# A nanobody against a Bacteroidota endonuclease

The starting design is a nanobody that rests all three of its binding loops, CDR1 to CDR3, on an endonuclease from Bacteroidota.

Target sequence: MKPGYVYILTNKNNTTLYVGVTSNLAQRLKQHRSKANEKSFTAKYNLDKLVYYKAFQMIGDAIAKEKELKAGKRAKKIALIEGVNPNWENLIPEF

Starting nanobody: QVQLQESGGGLVQPGGSLRLSCAASGFALDQFDMSWVRQAPGEGREWVSYISGLDGRTYYADSVKGRFTIARDNVKNTLYLLMDSLKSDDTAVYYCARPEVPTTRPYNLDLYTVWGQGTQVTVSS

Backbone model:
């Protein structure tokens, strides 16, 4: 059984949201923080703060959730974040 | 079939020590956040301690800081609560619990969706 993760990154000012999916969140966060792909959306907009993530037992469910969030409104993502992280803190600052 | 099974409770004298275990099955502990929560007789549930799955940061309720330690063994997939300097106020059923989503508000018990059955700790002179 291989977990998947849906996660939301934002910038310092909490103005731009990025929804991602991965099978290895720790490694993916290191890649975002290092800006290994300088042309990526997350690098271009300095989206270094992890404000939400959810683990799924099956990566396919994480992919479905990612698609749902990307198709939905910004308000839905804000509600998810503020339900568990009302001060928009970086959940994993050491990465 | 995600499951949590607590053990290690018992009767202990004030000032004593006890280690609780929480065996997890159906998921890897180091990928999920976990808490210990307790319920004293006739009272509601009270959050005790929280450990972040990915970065291992720990948090404690003020009532247990300096006396309790949350830890995990990823090889055994087991969460622990090491309790020292026990007091009568620590008498409760202790549960391990997993929140639906990682949170900066571990004391908000509505966020927890997977619970064990609990283990009784009694501190009595």
């Amino acid at each position: 059984m291989k977990p998947g993760y849906v996660y939301i990154l934002t910038n310092k000012n909490n103005t731009t949201l990025y929804v991602g999916v991965t099978s290895n969140l720790a490694q993916r966060l290191k890649q975002h923080r290092s800006k290994a792909n300088e042309k990526s959306f997350t690098a271009k907009y300095n989206l270094d703060k992890l404000v939400y993530y959810k683990a799924f037992q099956m990566i396919g469910d994480a992919i479905a959730k990612e698609k749902e969030l990307k198709a939905g409104k910004r308000a839905k993502k804000i509600a998810l974040i503020e339900g568990v992280n009302p001060n928009w803190e970086n959940l994993i600052p050491e990465f | 079939q995600v499951q949590l099974q607590e053990s290690g409770g018992g009767l202990v004298q004030p000032g004593g020590s006890l280690r609780l275990s929480c065996a997890a099955s159906g998921f890897a502990l180091d990928q999920f956040d976990m808490s210990w929560v307790r319920q004293a007789p006739g009272e509601g549930r009270e959050w005790v301690s929280y450990i972040s799955g990915l970065d291992g940061r720990t948090y404690y309720a003020d009532s247990v800081k300096g006396r309790f330690t949350i830890a995990r063994d990823n090889v055994k997939n087991t969460l622990y609560l090491l309790m020292d300097s026990l007091k009568s106020d620590d008498t409760a059923v202790y549960y391990c619990a997993r929140p639906e989503v990682p949170t900066t508000r571990p004391y908000n018990l509505d966020l927890y969706t997977v619970w064990g059955q609990g283990t009784q700790v009694t501190v009595s002179s």

Residues are numbered sequentially along each chain, not by an antibody scheme. CDR1 meets target Tyr5, Ala55 and Gln57, while Leu54 in CDR2 nestles against target Leu25, Tyr53 and Ile92. CDR3 covers the target strand from Tyr52 to Lys54 and reaches a helix end and loop around Val84 and Asn85. However plausible they seem, all structures and binding effects here are computed, not measured.

## Design 1: Glu100Met and Leu111Gln

Q: What happens when CDR3 takes Glu100Met and Leu111Gln?

A: The result is expected to be a much weaker binder than the start, which remains the working design. Glu100 forms a salt bridge with target Lys54 that methionine cannot make, while Leu111 only grazes target Gly83 and Val84. The variant has no reliable pose, and the two effects cannot be separated.

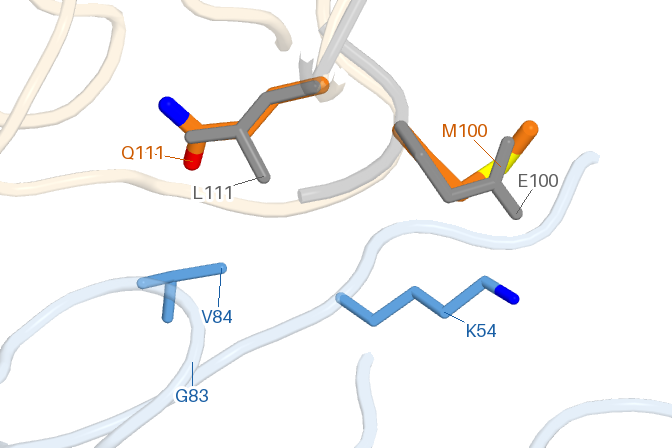
Glu100Met and Leu111Gln overlaid on the earlier pose, with old side chains gray, new ones orange, and target Lys54, Gly83 and Val84 blue. Each close-up shows one of several predicted models, with close polar atoms joined by dashes; only those that persist from model to model count as bonds in the text.

## Design 2: Glu100Gln

Q: How does Glu100Gln fare alone?

A: It is expected to give a much weaker binder. Glutamine keeps glutamate's shape but lacks the charge that pairs with target Lys54. Although the new contacts are uncertain, this suggests that the charge matters.

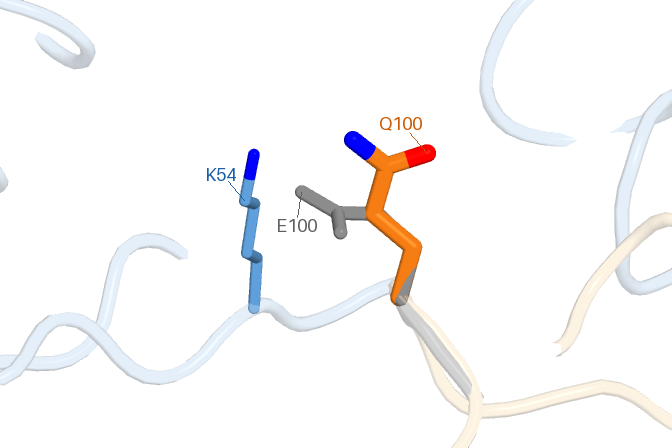
Glu100Gln overlaid on the earlier pose beside target Lys54.

## Design 3: Phe32Val

Q: What does Phe32Val do in CDR1?

A: A much weaker binder is expected. Phe32 lies against Ala55 on a target strand. The shorter valine may fail to reach it, though the variant cannot be placed with confidence.

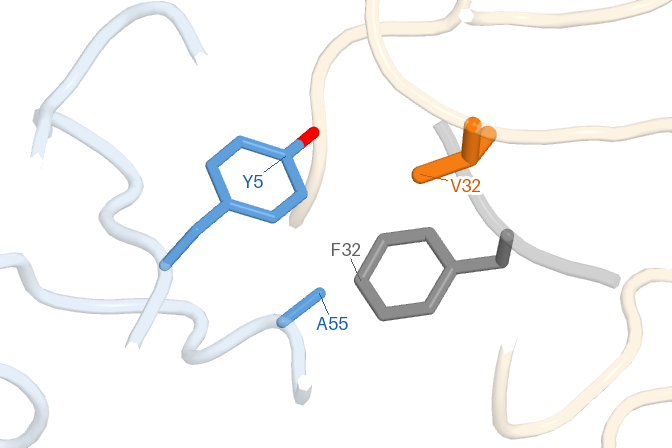
Phe32Val with target Tyr5 and Ala55.

## Design 4: Gln31Gly

Q: What follows from Gln31Gly, also in CDR1?

A: This design is expected to be a much weaker binder. Gln31 leans on target Tyr5 and hydrogen-bonds to it. No dependable pose emerges with glycine, which removes the side chain and may also loosen the loop.

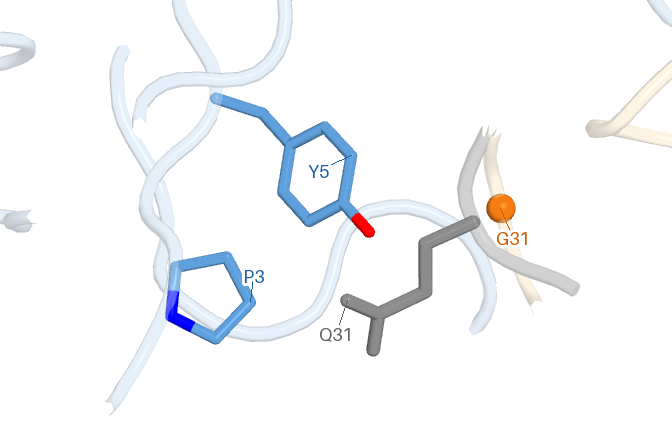
Gln31Gly overlaid on the earlier pose near target Pro3 and Tyr5.

## Design 5: Thr103Trp and Leu111Trp

Q: How does CDR3 respond to Thr103Trp with Leu111Trp?

A: The pair is expected to make a much weaker binder. Thr103 touches target Val84 and hydrogen-bonds to its backbone, with the binder's Leu111 nearby. Two bulky rings might crowd this helix end, but their placement is unresolved.

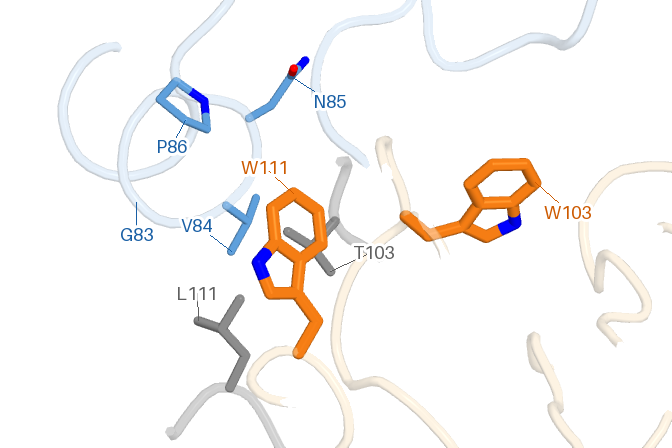
Thr103Trp and Leu111Trp with target Gly83, Val84, Asn85 and Pro86.

## Design 6: Arg105Lys

Q: What comes of Arg105Lys in CDR3?

A: The nanobody is expected to be a much weaker binder. Arg105 rests on target Pro86, whereas lysine's contacts are unknown. Both are positive, so arginine's reach or flat tip may be what suits the proline ring.

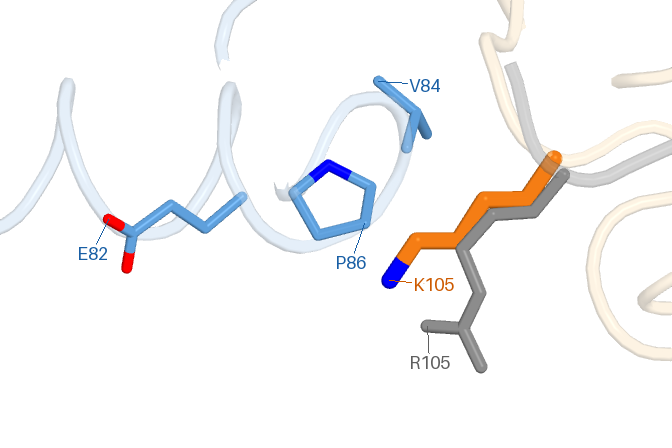
Arg105Lys overlaid on the earlier pose near target Glu82, Val84 and Pro86.

## Design 7: Glu100Ser and Pro102Ser

Q: What if CDR3 carries Glu100Ser and Pro102Ser?

A: A weaker binder is expected. The serines replace the acid paired with target Lys54 and the ring lying against target Tyr53. Without a trustworthy pose, it is unclear why this costs less than Glu100Gln.

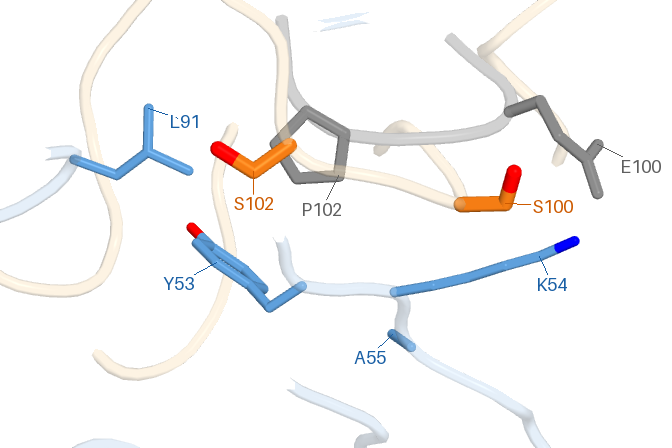
Glu100Ser and Pro102Ser with target Tyr53, Lys54, Ala55 and Leu91.

## Design 8: Asp55Ser

Q: What does Asp55Ser do in CDR2?

A: This design is expected to be a much stronger binder, and it becomes the working design. Asp55 touches target Ile92 but holds its negative charge near target Glu94. Neutral serine only brushes both. Meanwhile, the binder's Arg57 gains a salt bridge with Glu94, and its Leu54 gains contact with target Tyr5. Relieving the repulsion probably lets the loop settle more favorably.

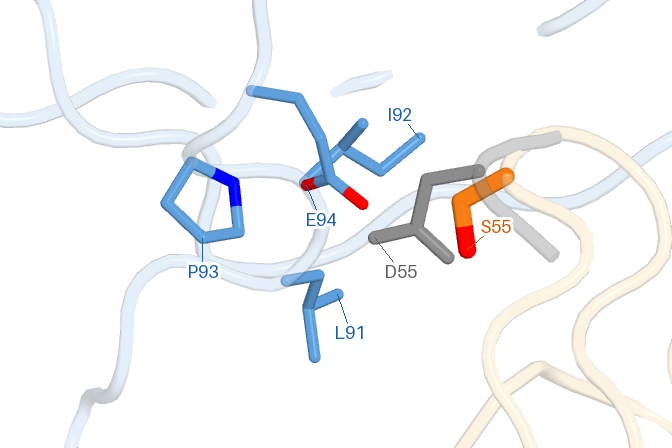
Asp55Ser with target Leu91, Ile92, Pro93 and Glu94.

## Design 9: Phe32Thr and Pro102Arg

Q: With Ser55 carried forward, how do Phe32Thr and Pro102Arg fare?

A: They are expected to yield a much weaker binder. Phe32 and Pro102 cover target Ala55 and Tyr53, respectively. A small polar residue and a long charged one may fit that strand poorly, though no reliable pose shows how.

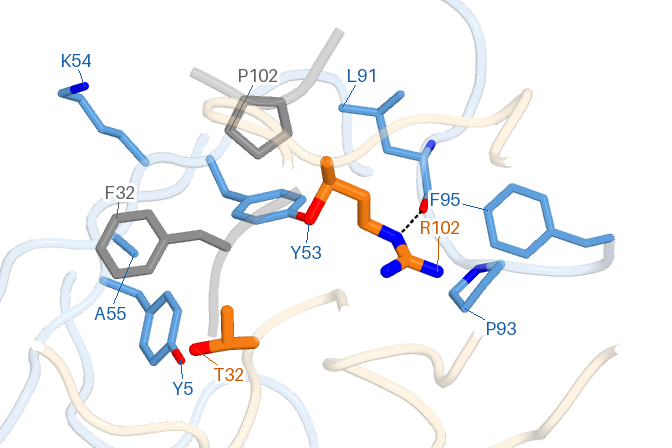
Phe32Thr and Pro102Arg with target residues including Tyr53, Lys54 and Ala55.

## Design 10: Glu100Gln

Q: What does Glu100Gln do alongside Ser55?

A: Again, a much weaker binder is expected. The variant's position is uncertain, but the CDR2 change apparently cannot make up for the salt bridge to target Lys54.

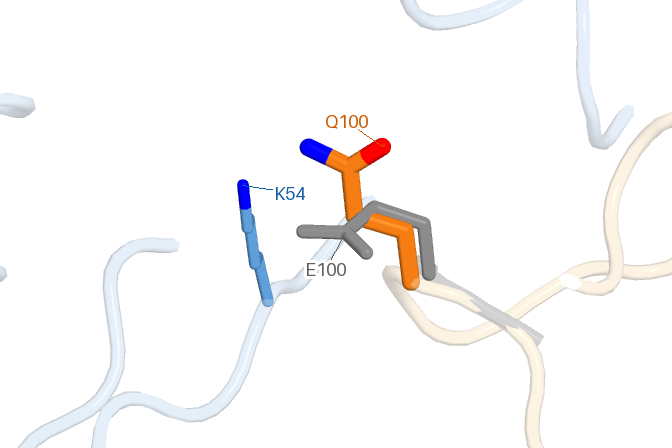
Glu100Gln laid onto the earlier pose next to target Lys54.

## Design 11: Gln31Asp

Q: How does CDR1 respond to Gln31Asp?

A: The variant is expected to be a much weaker binder. In the working design, Gln31 now lies against target Pro3. Aspartate's contacts are unresolved, but a shorter, charged side chain may suit that nonpolar ring poorly.

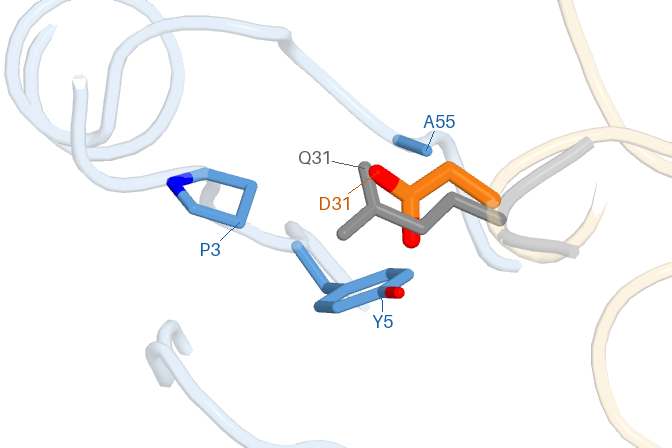
Gln31Asp overlaid on the earlier pose near target Pro3, Tyr5 and Ala55.

## Design 12: Arg57Phe and Leu111Ser

Q: What about Arg57Phe in CDR2 with Leu111Ser in CDR3?

A: Together they are expected to make a much weaker binder. Arg57 touches target Pro93 and pairs with Glu94, while Leu111 skims target Gly83 and Val84. Phenylalanine cannot keep the salt bridge, a plausible cause, but the pose is uncertain and neither substitution is tested alone.

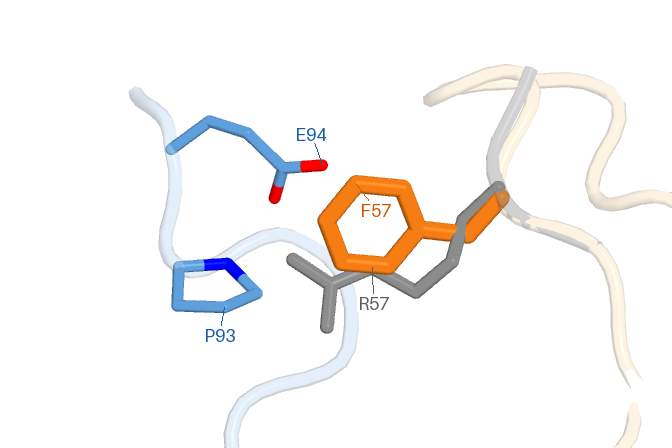
Arg57Phe overlaid on the earlier pose beside target Pro93 and Glu94.

## Design 13: Gln31Tyr and Val101Tyr

Q: What follows from Gln31Tyr in CDR1 and Val101Tyr in CDR3?

A: A much weaker binder is expected. Tyr31 touches target Pro3 and adds Tyr5, and Tyr101 keeps valine's contacts with target Tyr52, Lys54 and Val84. CDR2 newly reaches target Ala26 and Phe95. However, the binder's Leu54 leaves target Tyr5, its Arg57 loses the bridge to target Glu94, and its Glu100 no longer sits snugly against target Lys54. The larger rings seem to fit at their neighbors' expense.

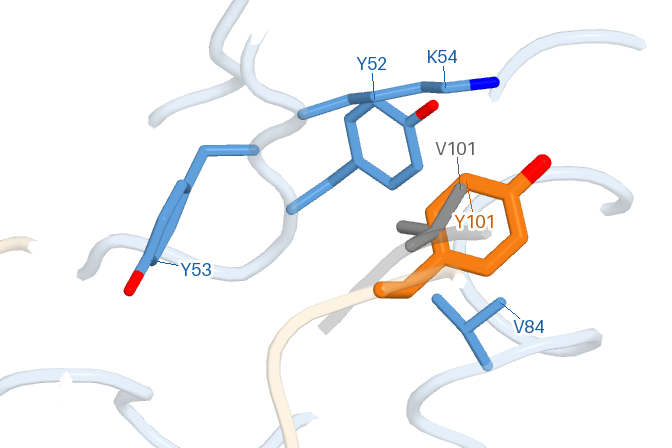
Val101Tyr with target Tyr52, Tyr53, Lys54 and Val84.

## Design 14: Asp30Ser and Tyr107Asp

Q: What comes of Asp30Ser in CDR1 with Tyr107Asp in CDR3?

A: The result is expected to be a stronger binder, and both substitutions join Ser55 in the working design. Neither position touches the target steadily before or after, so the contacts do not explain the gain, and neither substitution can take sole credit.

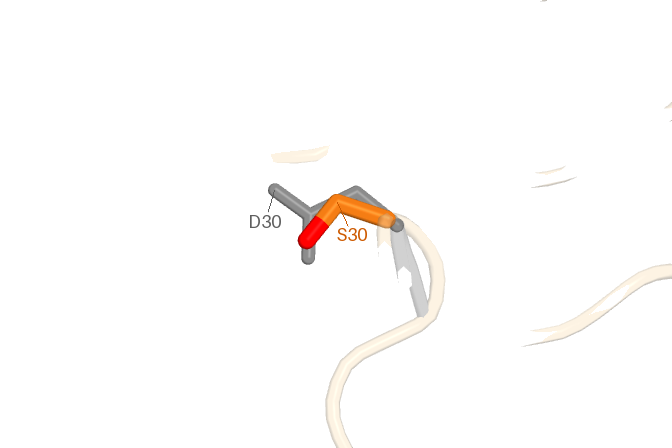
Asp30Ser, with no target residue close enough to draw.

## Design 15: Glu100Gln and Pro102Ala

Q: How does this working design respond to Glu100Gln with Pro102Ala?

A: It is expected to become a weaker binder. Gln100 loses the salt bridge and scarcely reaches target Lys54. Ala102 stays against target Tyr53 and adds a hydrogen bond between their backbones, while the binder's Phe27 and Phe32 gain contact with target Gln57. These additions apparently fall short of compensating.

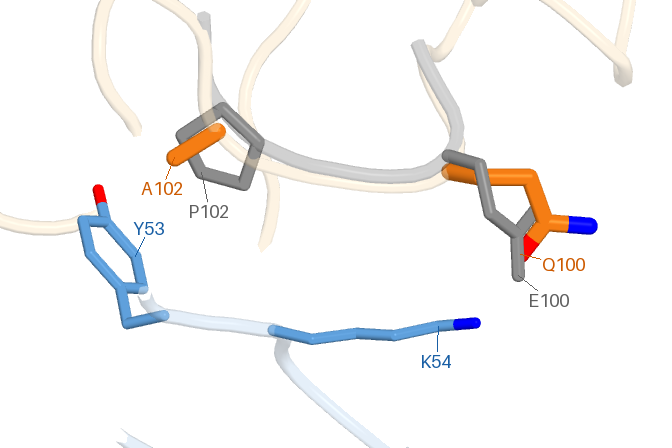
Glu100Gln and Pro102Ala with target Tyr53 and Lys54.

## Design 16: Pro102Ala and Thr113Asp

Q: What if Pro102Ala comes with Thr113Asp, also in CDR3?

A: A weaker binder is expected. Ala102 again bonds to the backbone of target Tyr53, the contacts with target Gln57 reappear, and the binder's Asp33 also hydrogen-bonds to Tyr53. Position 113 has no lasting contact either way. The contacts leave the decline unexplained.

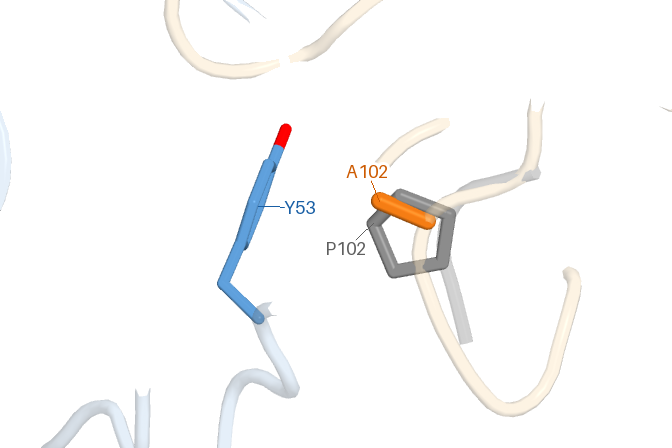
Pro102Ala with target Tyr53.

## Design 17: Gln31Asp and Gly53Ala

Q: How does Gln31Asp fare with Gly53Ala in CDR2?

A: This design is expected to be a much weaker binder. It cannot be placed reliably, but beforehand Gln31 touches target Pro3 and the binder's Gly53 has no steady partner. Design 11 suggests that aspartate could suffice for the loss, leaving alanine's effect unknown.

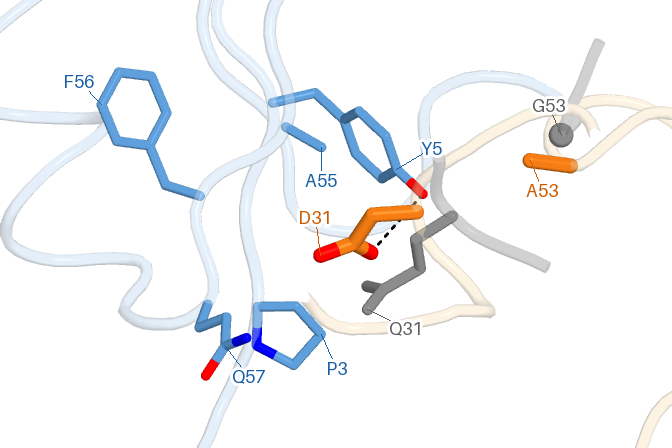
Gln31Asp and Gly53Ala with target Pro3, Tyr5, Ala55, Phe56 and Gln57.

## Design 18: Glu100Gln

Q: What does Glu100Gln do alone in the current working design?

A: It is expected to produce a much weaker binder. The salt bridge to target Lys54 gives way to a glancing touch, again pointing to the value of the negative charge.

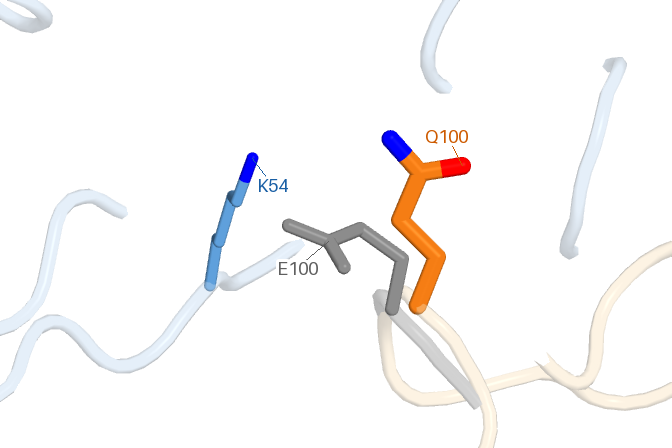
Glu100Gln with target Lys54.

## Design 19: Pro102Ala

Q: What does Pro102Ala do alone?

A: The nanobody is expected to be a weaker binder. Alanine keeps the contact with target Tyr53 and adds the backbone hydrogen bond, and the binder's Phe27 and Phe32 reach target Gln57. These gains do not explain a loss. Proline's stiffening of CDR3 may be worth more than the added bond.

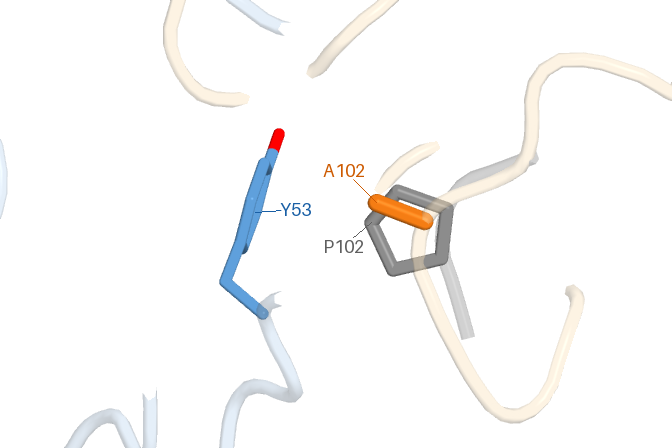
Pro102Ala beside target Tyr53.

## Asp30Ser, Asp55Ser and Tyr107Asp together

Design 14, carrying these three substitutions, is the best overall and is expected to be a much stronger binder than the start.

Final nanobody: QVQLQESGGGLVQPGGSLRLSCAASGFALSQFDMSWVRQAPGEGREWVSYISGLSGRTYYADSVKGRFTIARDNVKNTLYLLMDSLKSDDTAVYYCARPEVPTTRPDNLDLYTVWGQGTQVTVSS

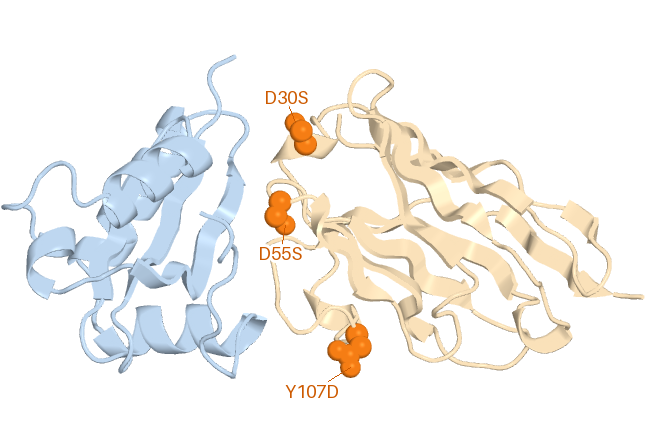
The whole final complex, with the target pale blue, the binder pale orange, and the side chains from Asp30Ser, Asp55Ser and Tyr107Asp as orange spheres.

## What this target wants from a binder

The predictions favor a CDR3 with glutamate at 100 to pair with target Lys54, compact valine at 101 and proline at 102 against target Tyr53. Thr103 and Thr104 supply hydrogen bonds around target Val84, though Thr104 is never varied, and arginine is preferred to lysine at 105, beside target Pro86.

In CDR1, they favor glutamine at 31 by target Pro3 and phenylalanine at 32 over target Ala55. In CDR2, the unvaried Leu54 covers a hydrophobic patch of target Tyr5, Leu25, Tyr53 and Ile92, and position 55 does better with small, neutral serine. Arg57 seems worth keeping, although its bridge to target Glu94 is not among the final design's main contacts. Ser30 and Asp107 are favored as a pair, for unclear reasons.

The predictions argue against an acid facing target Glu94, a neutral residue at binder position 100, smaller side chains at 31 or 32, and the paired bulky aromatics tried at 31 and 101 or at 103 and 111. Here, removing a likely repulsion does more for predicted binding than adding bulk or hydrogen bonds.